# Substitutions in a nanobody modelled against thioredoxin

Target, thioredoxin: MALEITDANFEEVVLKSDKPVLVDFWAEWCGPCRMVGPSVDEISKEYEGKAIVGKVNVDNNPQISTQFGIRNIPALLYFKDGQVVDKQVGAVPKSVLAQKLDKQL

Starting nanobody (VHH): EVQLVESGGGLVQAGGSLRLSCAASGFTYDIVGEGWYRQAPGKQRVVVASILSSGSTKYSNSVKGRFTISRDNAKNTVYLQMNSLKPEDTAVYYCAKAVPPDYDPSTIVEWYWGQGTQVTVSS

A model of the two together, with the target as the first chain:
């Protein structure tokens, strides 16, 4: 399952990772986020060893959300070498999310 | 034009009560979720309470049993009833409302913030 990313572990897990990282920004009140969440979990399993895949609850982790200017959710940010290299805003099919991650491997 | 108008803040003695209001206007679509957040001096903004369109509520541990979020759909207004106030509740309180935006209402939820209302609780 996708890793829980928080204000406390973000730097270590995401910014200092030697692998690409996909981060799903979500909240319980967000209907479209429920459509994306399962796809993110599946990608996490399929890319084990190749990429880190995690989720940030924006209500519980305001520091990360502010740092990256998250104003719309679901927002999926792709990190490589501590930098945002791609972004997907809005619910989309799993294949779209996976194709963007493949480009970062 | 989207507007969130907050009211009800002020100065109160510990143990007292305040009721915050947040009225919304200018939205094309129904609000799907609403919440109250607060930012104490030198701290980050954190969630206090939220309410979904279904009526389901959630509270932070620090306010459970003391604060109640509610909604009046006819007035498009969300409230935060704050009882048994403590000095540590002192903060700027922000309302937030989540709506599908006009340009992509089926895949995105965007939220809007009010300007904030100061709540000061004296000992």
């Amino acid at each position: 399952m996708a890793l829980e990313i928080t204000d406390a572990n973000f730097e270590e897990v995401v910014l200092k990772s030697d692998k690409p990282v996909l981060v799903d920004f979500w909240a319980e009140w967000c209907g479209p986020c429920r459509m994306v969440g399962p796809s993110v979990d599946e990608i996490s399993k399929e890319y084990e060893g190749k990429a880190i895949v995690g989720k940030v609850n924006v209500d519980n982790n305001p520091q990360i959300s502010t740092q990256f200017g998250i104003r719309n959710i679901p927002a999926l940010l792709y990190f490589k070498d501590g930098q945002v290299v791609d972004k997907q805003v809005g619910a989309v099919p799993k294949s779209v999310l996976a194709q963007k991650l493949d480009k970062q491997l | 034009e989207v507007q969130l108008v907050e009211s009800g803040g002020g100065l109160v003695q510990a143990g007292g009560s305040l009721r915050l209001s947040c009225a919304a206007s200018g939205f094309t679509y129904d609000i799907v979720g609403e919440g109250w957040y607060r930012q104490a001096p030198g701290k980050q903004r954190v969630v206090v309470a939220s309410i979904l369109s279904s009526g389901s509520t959630k509270y932070s541990n620090s306010v459970k049993g003391r604060f109640t979020i509610s909604r009046d759909n006819a007035k498009n207004t969300v409230y935060l009833q704050m009882n048994s106030l403590k000095p540590e509740d002192t903060a700027v309180y922000y309302c937030a409302k989540a709506v599908p935006p006009d340009y992509d209402p089926s895949t995105i939820v965007e939220w809007y913030w009010g300007q904030g209302t100061q709540v000061t609780v004296s000992s």

The site on thioredoxin comprises loop residues Trp29, Cys30, Val58 to Asn60, Ile70 to Pro74, Gly90 and Ala91, helix residues Pro32, Met35, Pro62 and Thr66, and strand residue Val89. Numbering is sequential along each chain and follows no antibody scheme.

Nothing here is measured in a laboratory: both structures and outcomes are computed. All substitutions are in the nanobody, whose binding loops are CDR1, CDR2 and CDR3. Each design is compared with its parent, the best design so far.

## 1. V32I/K58L/Y103V

V32I/K58L/Y103V is predicted to impair binding. It enlarges a CDR1 side chain, removes a CDR2 charge and takes an aromatic ring from CDR3. Neither this design nor the starting nanobody is placed reliably on the target, so contacts cannot explain the result.

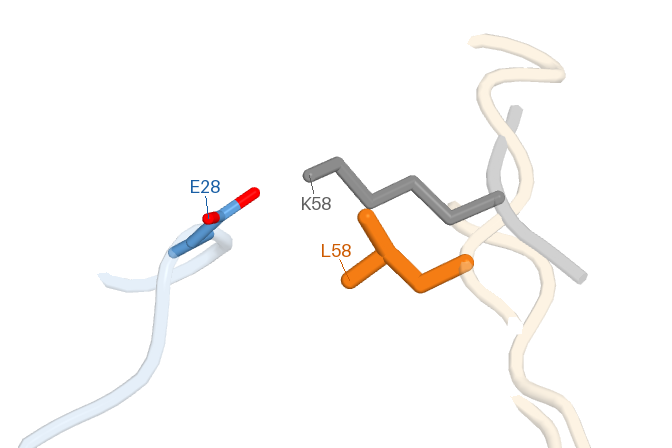
K58L is shown with target Glu28, with the old side chain gray, the new one orange and the target residue blue. In every panel, a dashed line is a polar contact in that particular model; the discussion ignores those that don't recur across predictions.

## 2. V32L/L52V/V109G

With V32L/L52V/V109G, the modelled interaction gets weaker. Hydrophobic bulk grows in CDR1 and shrinks in CDR2 and CDR3. Glycine may also loosen CDR3, but the binding geometry is uncertain and no substitution is isolated.

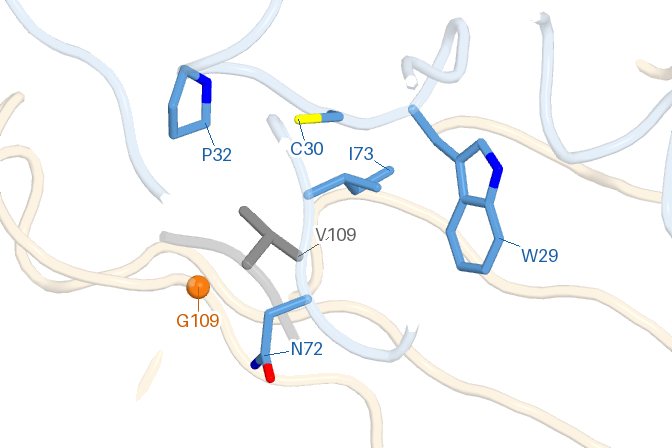
V109G is shown with target Trp29, Cys30 and Ile73.

## 3. K58R

K58R leaves predicted binding about the same and is not kept. Arginine preserves the positive charge at this CDR2 position, which may account for the tolerance, although no dependable contacts support this.

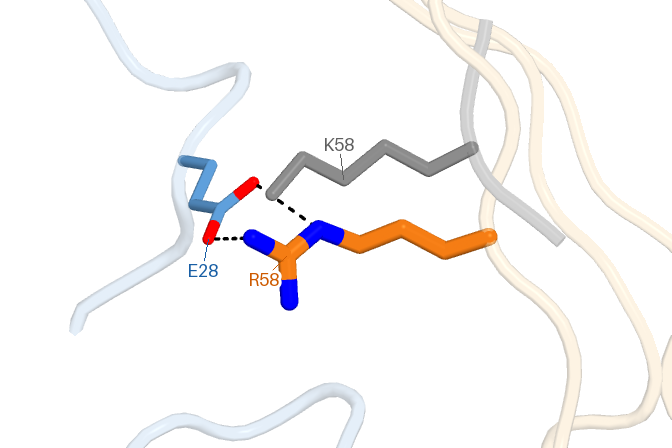
K58R is shown with target Glu28.

## 4. V32F/A98L/T107Y

V32F/A98L/T107Y is predicted to weaken binding. Each side chain grows, with new aromatic rings in CDR1 and CDR3, yet the nanobody still has no well-defined position on thioredoxin.

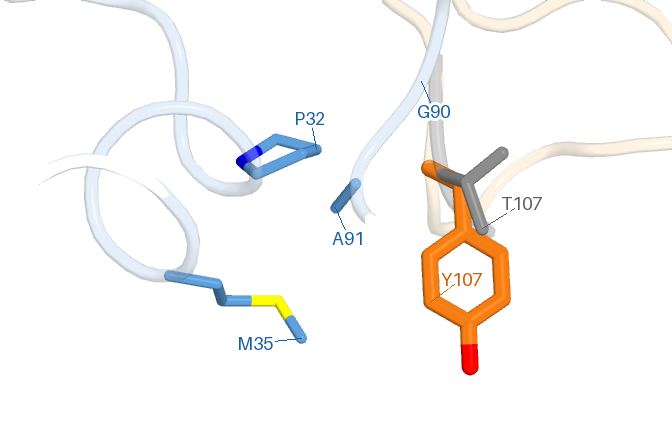
T107Y is shown with target Pro32, Met35, Gly90 and Ala91.

## 5. A98K/I108L/V109W

The modelled interaction weakens with A98K/I108L/V109W. CDR3 gains a positive charge, a differently branched aliphatic side chain and a bulky indole. Without a trustworthy placement, the cause remains open.

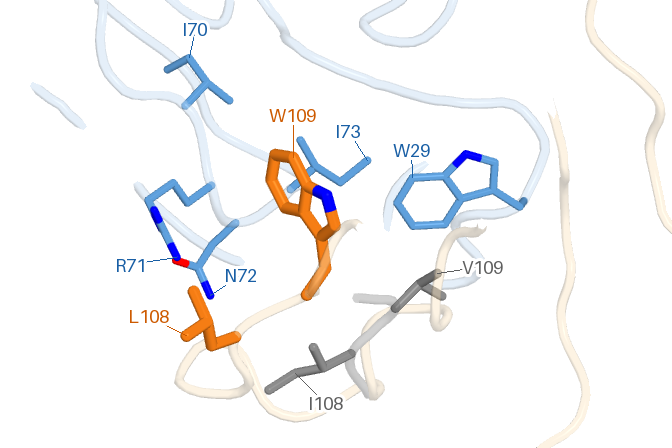
V109W and I108L are shown with target Trp29 and Ile70 to Ile73, with the parent superimposed on the new pose.

## 6. V32L/A98F/W111A

V32L/A98F/W111A is predicted to impair binding. Besides enlarging a CDR1 side chain, it adds one aromatic group to CDR3 and strips away another. The model is too uncertain to attribute the loss to a contact.

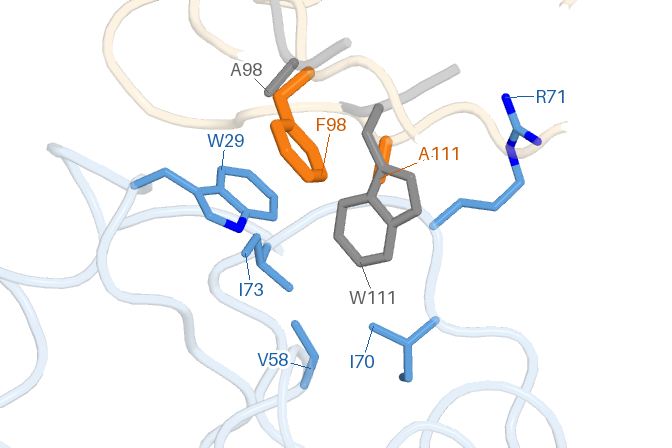
W111A and A98F are shown with target Trp29, Val58, Arg71 and Ile73.

## 7. A98G/T107Y/I108W

With A98G/T107Y/I108W, predicted binding weakens. CDR3 acquires a flexible glycine and two adjacent aromatic residues, but the extra ring surface yields no reliable interface.

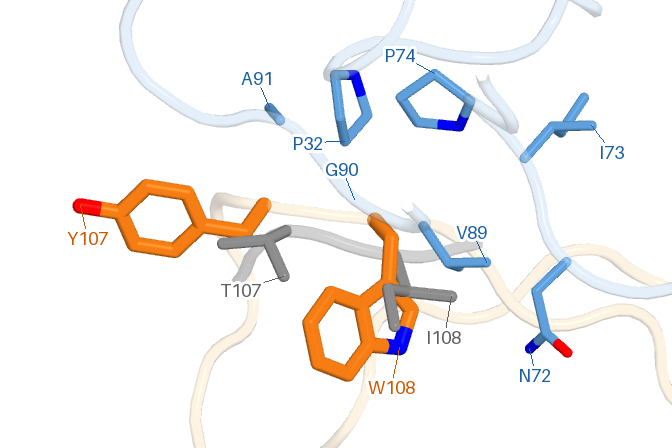
T107Y and I108W are shown with target Pro74, Val89, Gly90 and Ala91.

## 8. V109F

V109F makes the modelled interaction weaker. This single substitution suggests that compact, β-branched valine suits this CDR3 position better than a phenyl ring, though there are no credible contacts to show why.

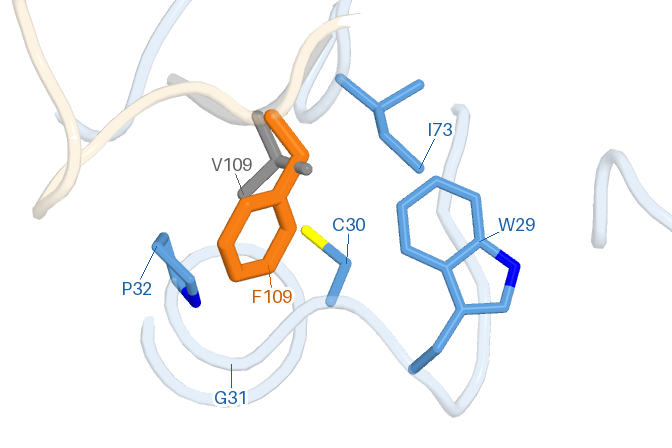
V109F is shown with target Trp29 to Pro32 and Ile73.

## 9. T107Y

T107Y is predicted to weaken binding. Exchanging this small CDR3 threonine for a large phenol is thus unfavorable alone, and may have contributed to designs 4 and 7. The structural reason is unresolved.

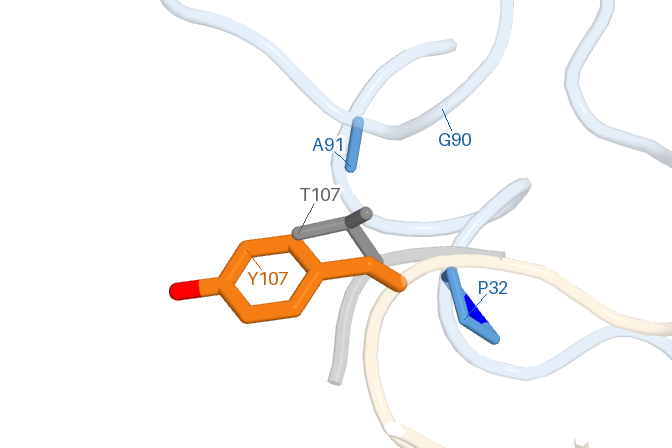
T107Y is shown with target Pro32, Gly90 and Ala91.

## 10. S106K

With S106K, the modelled interaction is essentially unchanged. Replacing a short polar CDR3 side chain with a long cationic one does not settle the nanobody's placement. The starting sequence remains the parent.

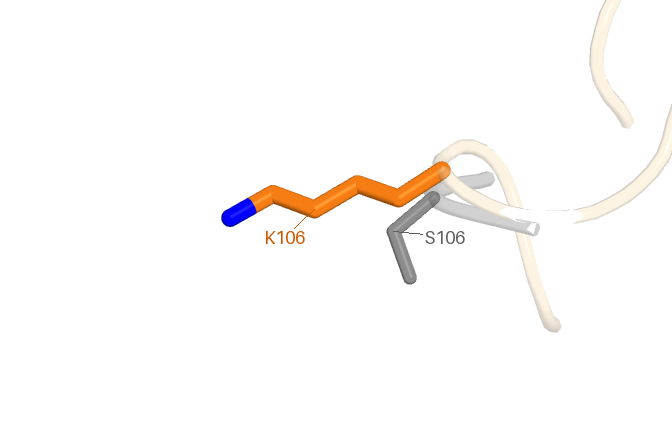
S106K is shown with no target residue near enough to draw.

## 11. G33V/S106Y/I108L

G33V/S106Y/I108L is predicted to improve binding greatly, and this design becomes the parent. The nanobody now takes a defined position. In CDR1, Val33 lies against target Trp29, supplying hydrophobic surface that glycine lacks. In CDR3, Leu108 rests on target Gly90, where the absence of a side chain allows close approach, while Tyr106 only grazes target Pro32 and Met35.

Added nonpolar packing plausibly helps, but no single substitution can be credited. Leu108 also appears in design 5, so it does not ensure a gain.

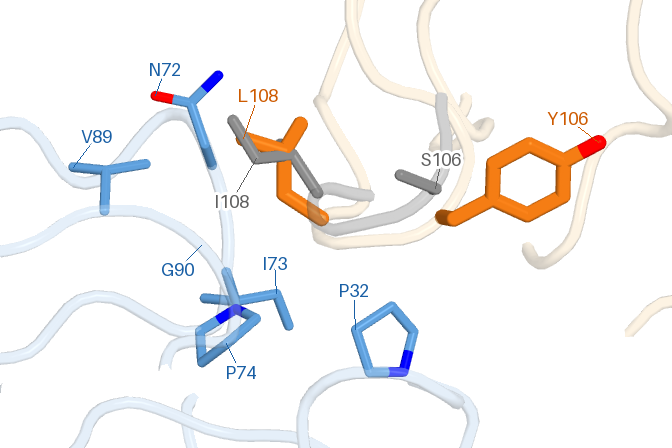
I108L and S106Y are shown with target Pro32, Pro74, Val89 and Gly90.

## 12. W111I

W111I is predicted to impair binding and is not kept. In the parent's CDR3, Trp111 packs against target Trp29, Val58, Arg71 and Ile73, and forms a backbone hydrogen bond with that arginine. Ile111 keeps the bond and still touches target Trp29 and Arg71, but loses Val58 and Ile73. Framework Gln44 also loses contact with target Thr66. The broad indole seems to span a hydrophobic patch that isoleucine only partly covers.

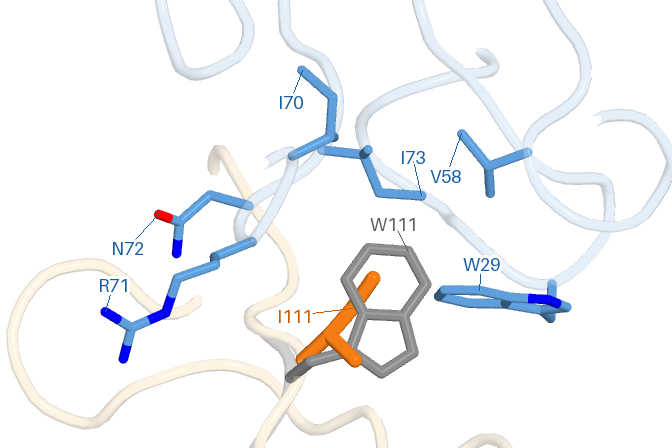
W111I is shown with target Trp29, Val58, Arg71 and Ile73.

## 13. V33Y

With V33Y, the modelled interaction gets stronger, and the substitution is carried forward. Both valine and tyrosine pack from CDR1 against target Trp29, so this position gains no new partner. Tyrosine's flat ring may cover the target indole more fully than valine's methyl groups do.

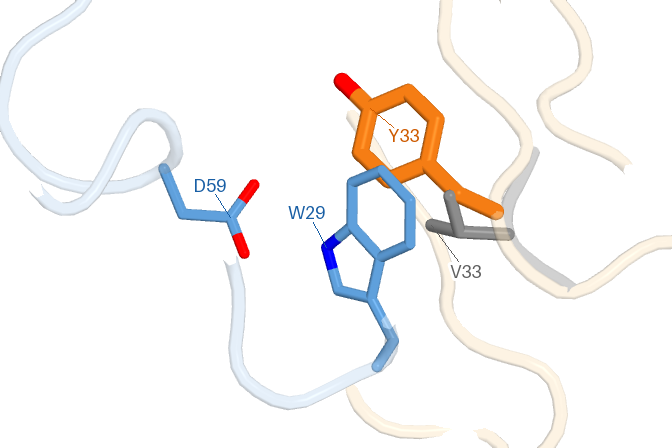
V33Y is shown with target Trp29 and Asp59.

## 14. P101R/D104G/W111I

P101R/D104G/W111I is predicted to weaken binding sharply. Ile111 retains the backbone bond to target Arg71 but gives up packing against target Val58, Asn72 and Ile73. Nanobody Lys58 loses its hydrogen bond to target Asn60, and nanobody Thr107 its packing against target Gly90 and Ala91.

CDR3 positions 101 and 104 have no persistent target contact before or after. Removing proline and adding glycine could loosen the loop, and its charge also becomes more positive; either might compound the loss of the indole.

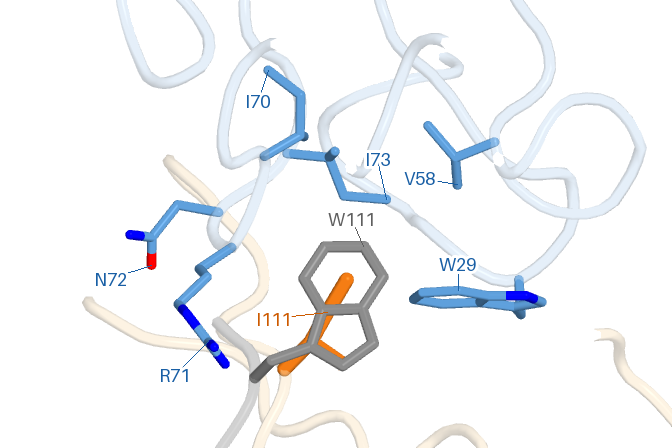
W111I is shown with target Trp29, Val58 and Ile70 to Ile73.

## 15. I31P/T107V/W111I

The modelled interaction becomes much weaker with I31P/T107V/W111I. Val107, similar in shape to threonine, preserves packing against target Gly90 and Ala91 and the backbone bond to the latter. Ile111 keeps its backbone bond but loses target Val58 and Asn72. Nanobody Leu108 gains contact with target Asn72, while nanobody Lys58 loses its bond to target Asn60.

Neither residue at nanobody position 31 steadily touches the target, but proline might distort CDR1 beside the residues that do. W111I probably contributes, given design 12, although the effects cannot be separated.

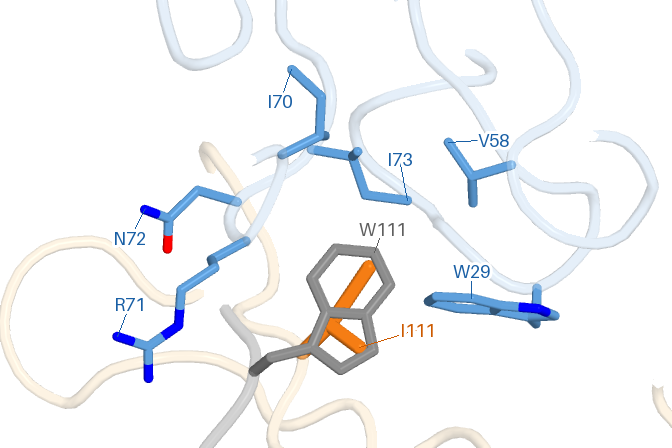
W111I is shown with target Trp29, Val58, Asn72 and Ile73.

## 16. L52W/K58A/V109T

L52W/K58A/V109T is predicted to impair binding severely. In the parent's CDR2, Leu52 lies against target Trp29 and Lys58 hydrogen-bonds to target Asn60. In CDR3, Val109 contacts target Trp29 and Cys30 and forms a backbone bond with target Ile73.

The new design can no longer be placed reliably. Tryptophan may crowd the interface, alanine cannot make a side-chain hydrogen bond, and threonine brings a hydroxyl into a nonpolar contact. Any of these could contribute.

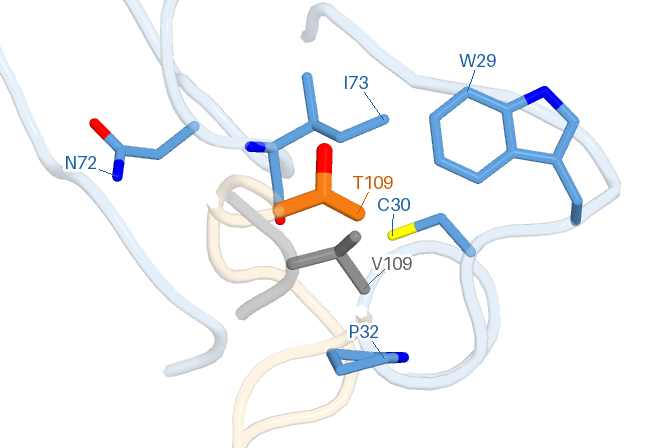
V109T is shown with target Trp29, Cys30 and Ile73, with the variant superimposed on the parent's pose.

## The best design and what thioredoxin favors

Design 13 is the best overall, differing from the start by G33Y/S106Y/I108L. Its predicted binding is far stronger than the start's, and its interface is modelled with moderate confidence.

Final nanobody: EVQLVESGGGLVQAGGSLRLSCAASGFTYDIVYEGWYRQAPGKQRVVVASILSSGSTKYSNSVKGRFTISRDNAKNTVYLQMNSLKPEDTAVYYCAKAVPPDYDPYTLVEWYWGQGTQVTVSS

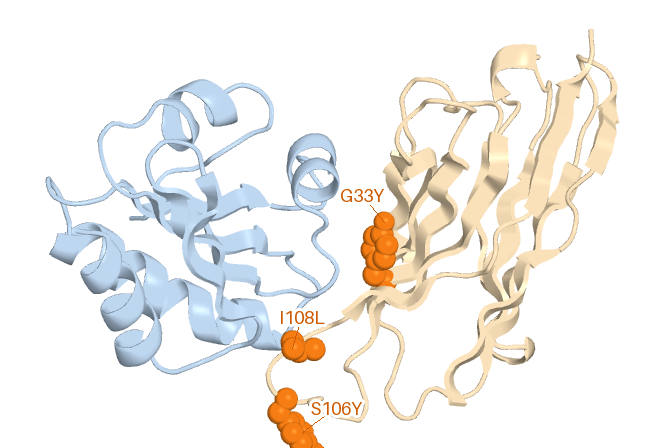
The final complex is shown with thioredoxin pale blue, the nanobody pale orange and side chains that differ from the start as orange spheres.

The predictions favor a hydrophobic enclosure for target Trp29, built from nanobody Val32, Tyr33, Leu52, Ala98, Val109 and Trp111. Single substitutions support tyrosine over valine at 33, tryptophan over isoleucine at 111 and, in the starting sequence, valine over phenylalanine at 109 and threonine over tyrosine at 107.

They also favor a CDR3 that pairs with the target backbone: nanobody Thr107, Val109 and Trp111 bond to target Ala91, Ile73 and Arg71, respectively. Nanobody Leu108 covers target Gly90, while the polar nanobody residues Lys58 and Glu110 hydrogen-bond to target Asn60 and Asn72. Framework Gln44 and Val47 add packing against target Thr66 and Pro62.

The predictions argue against shrinking Trp111 or placing aromatic rings at 107 and 109. More tentatively, because the evidence comes from combined substitutions, they disfavor adding glycine to CDR3 or proline to CDR1, and bringing extra bulk at 52 or polarity at 109 against target Trp29.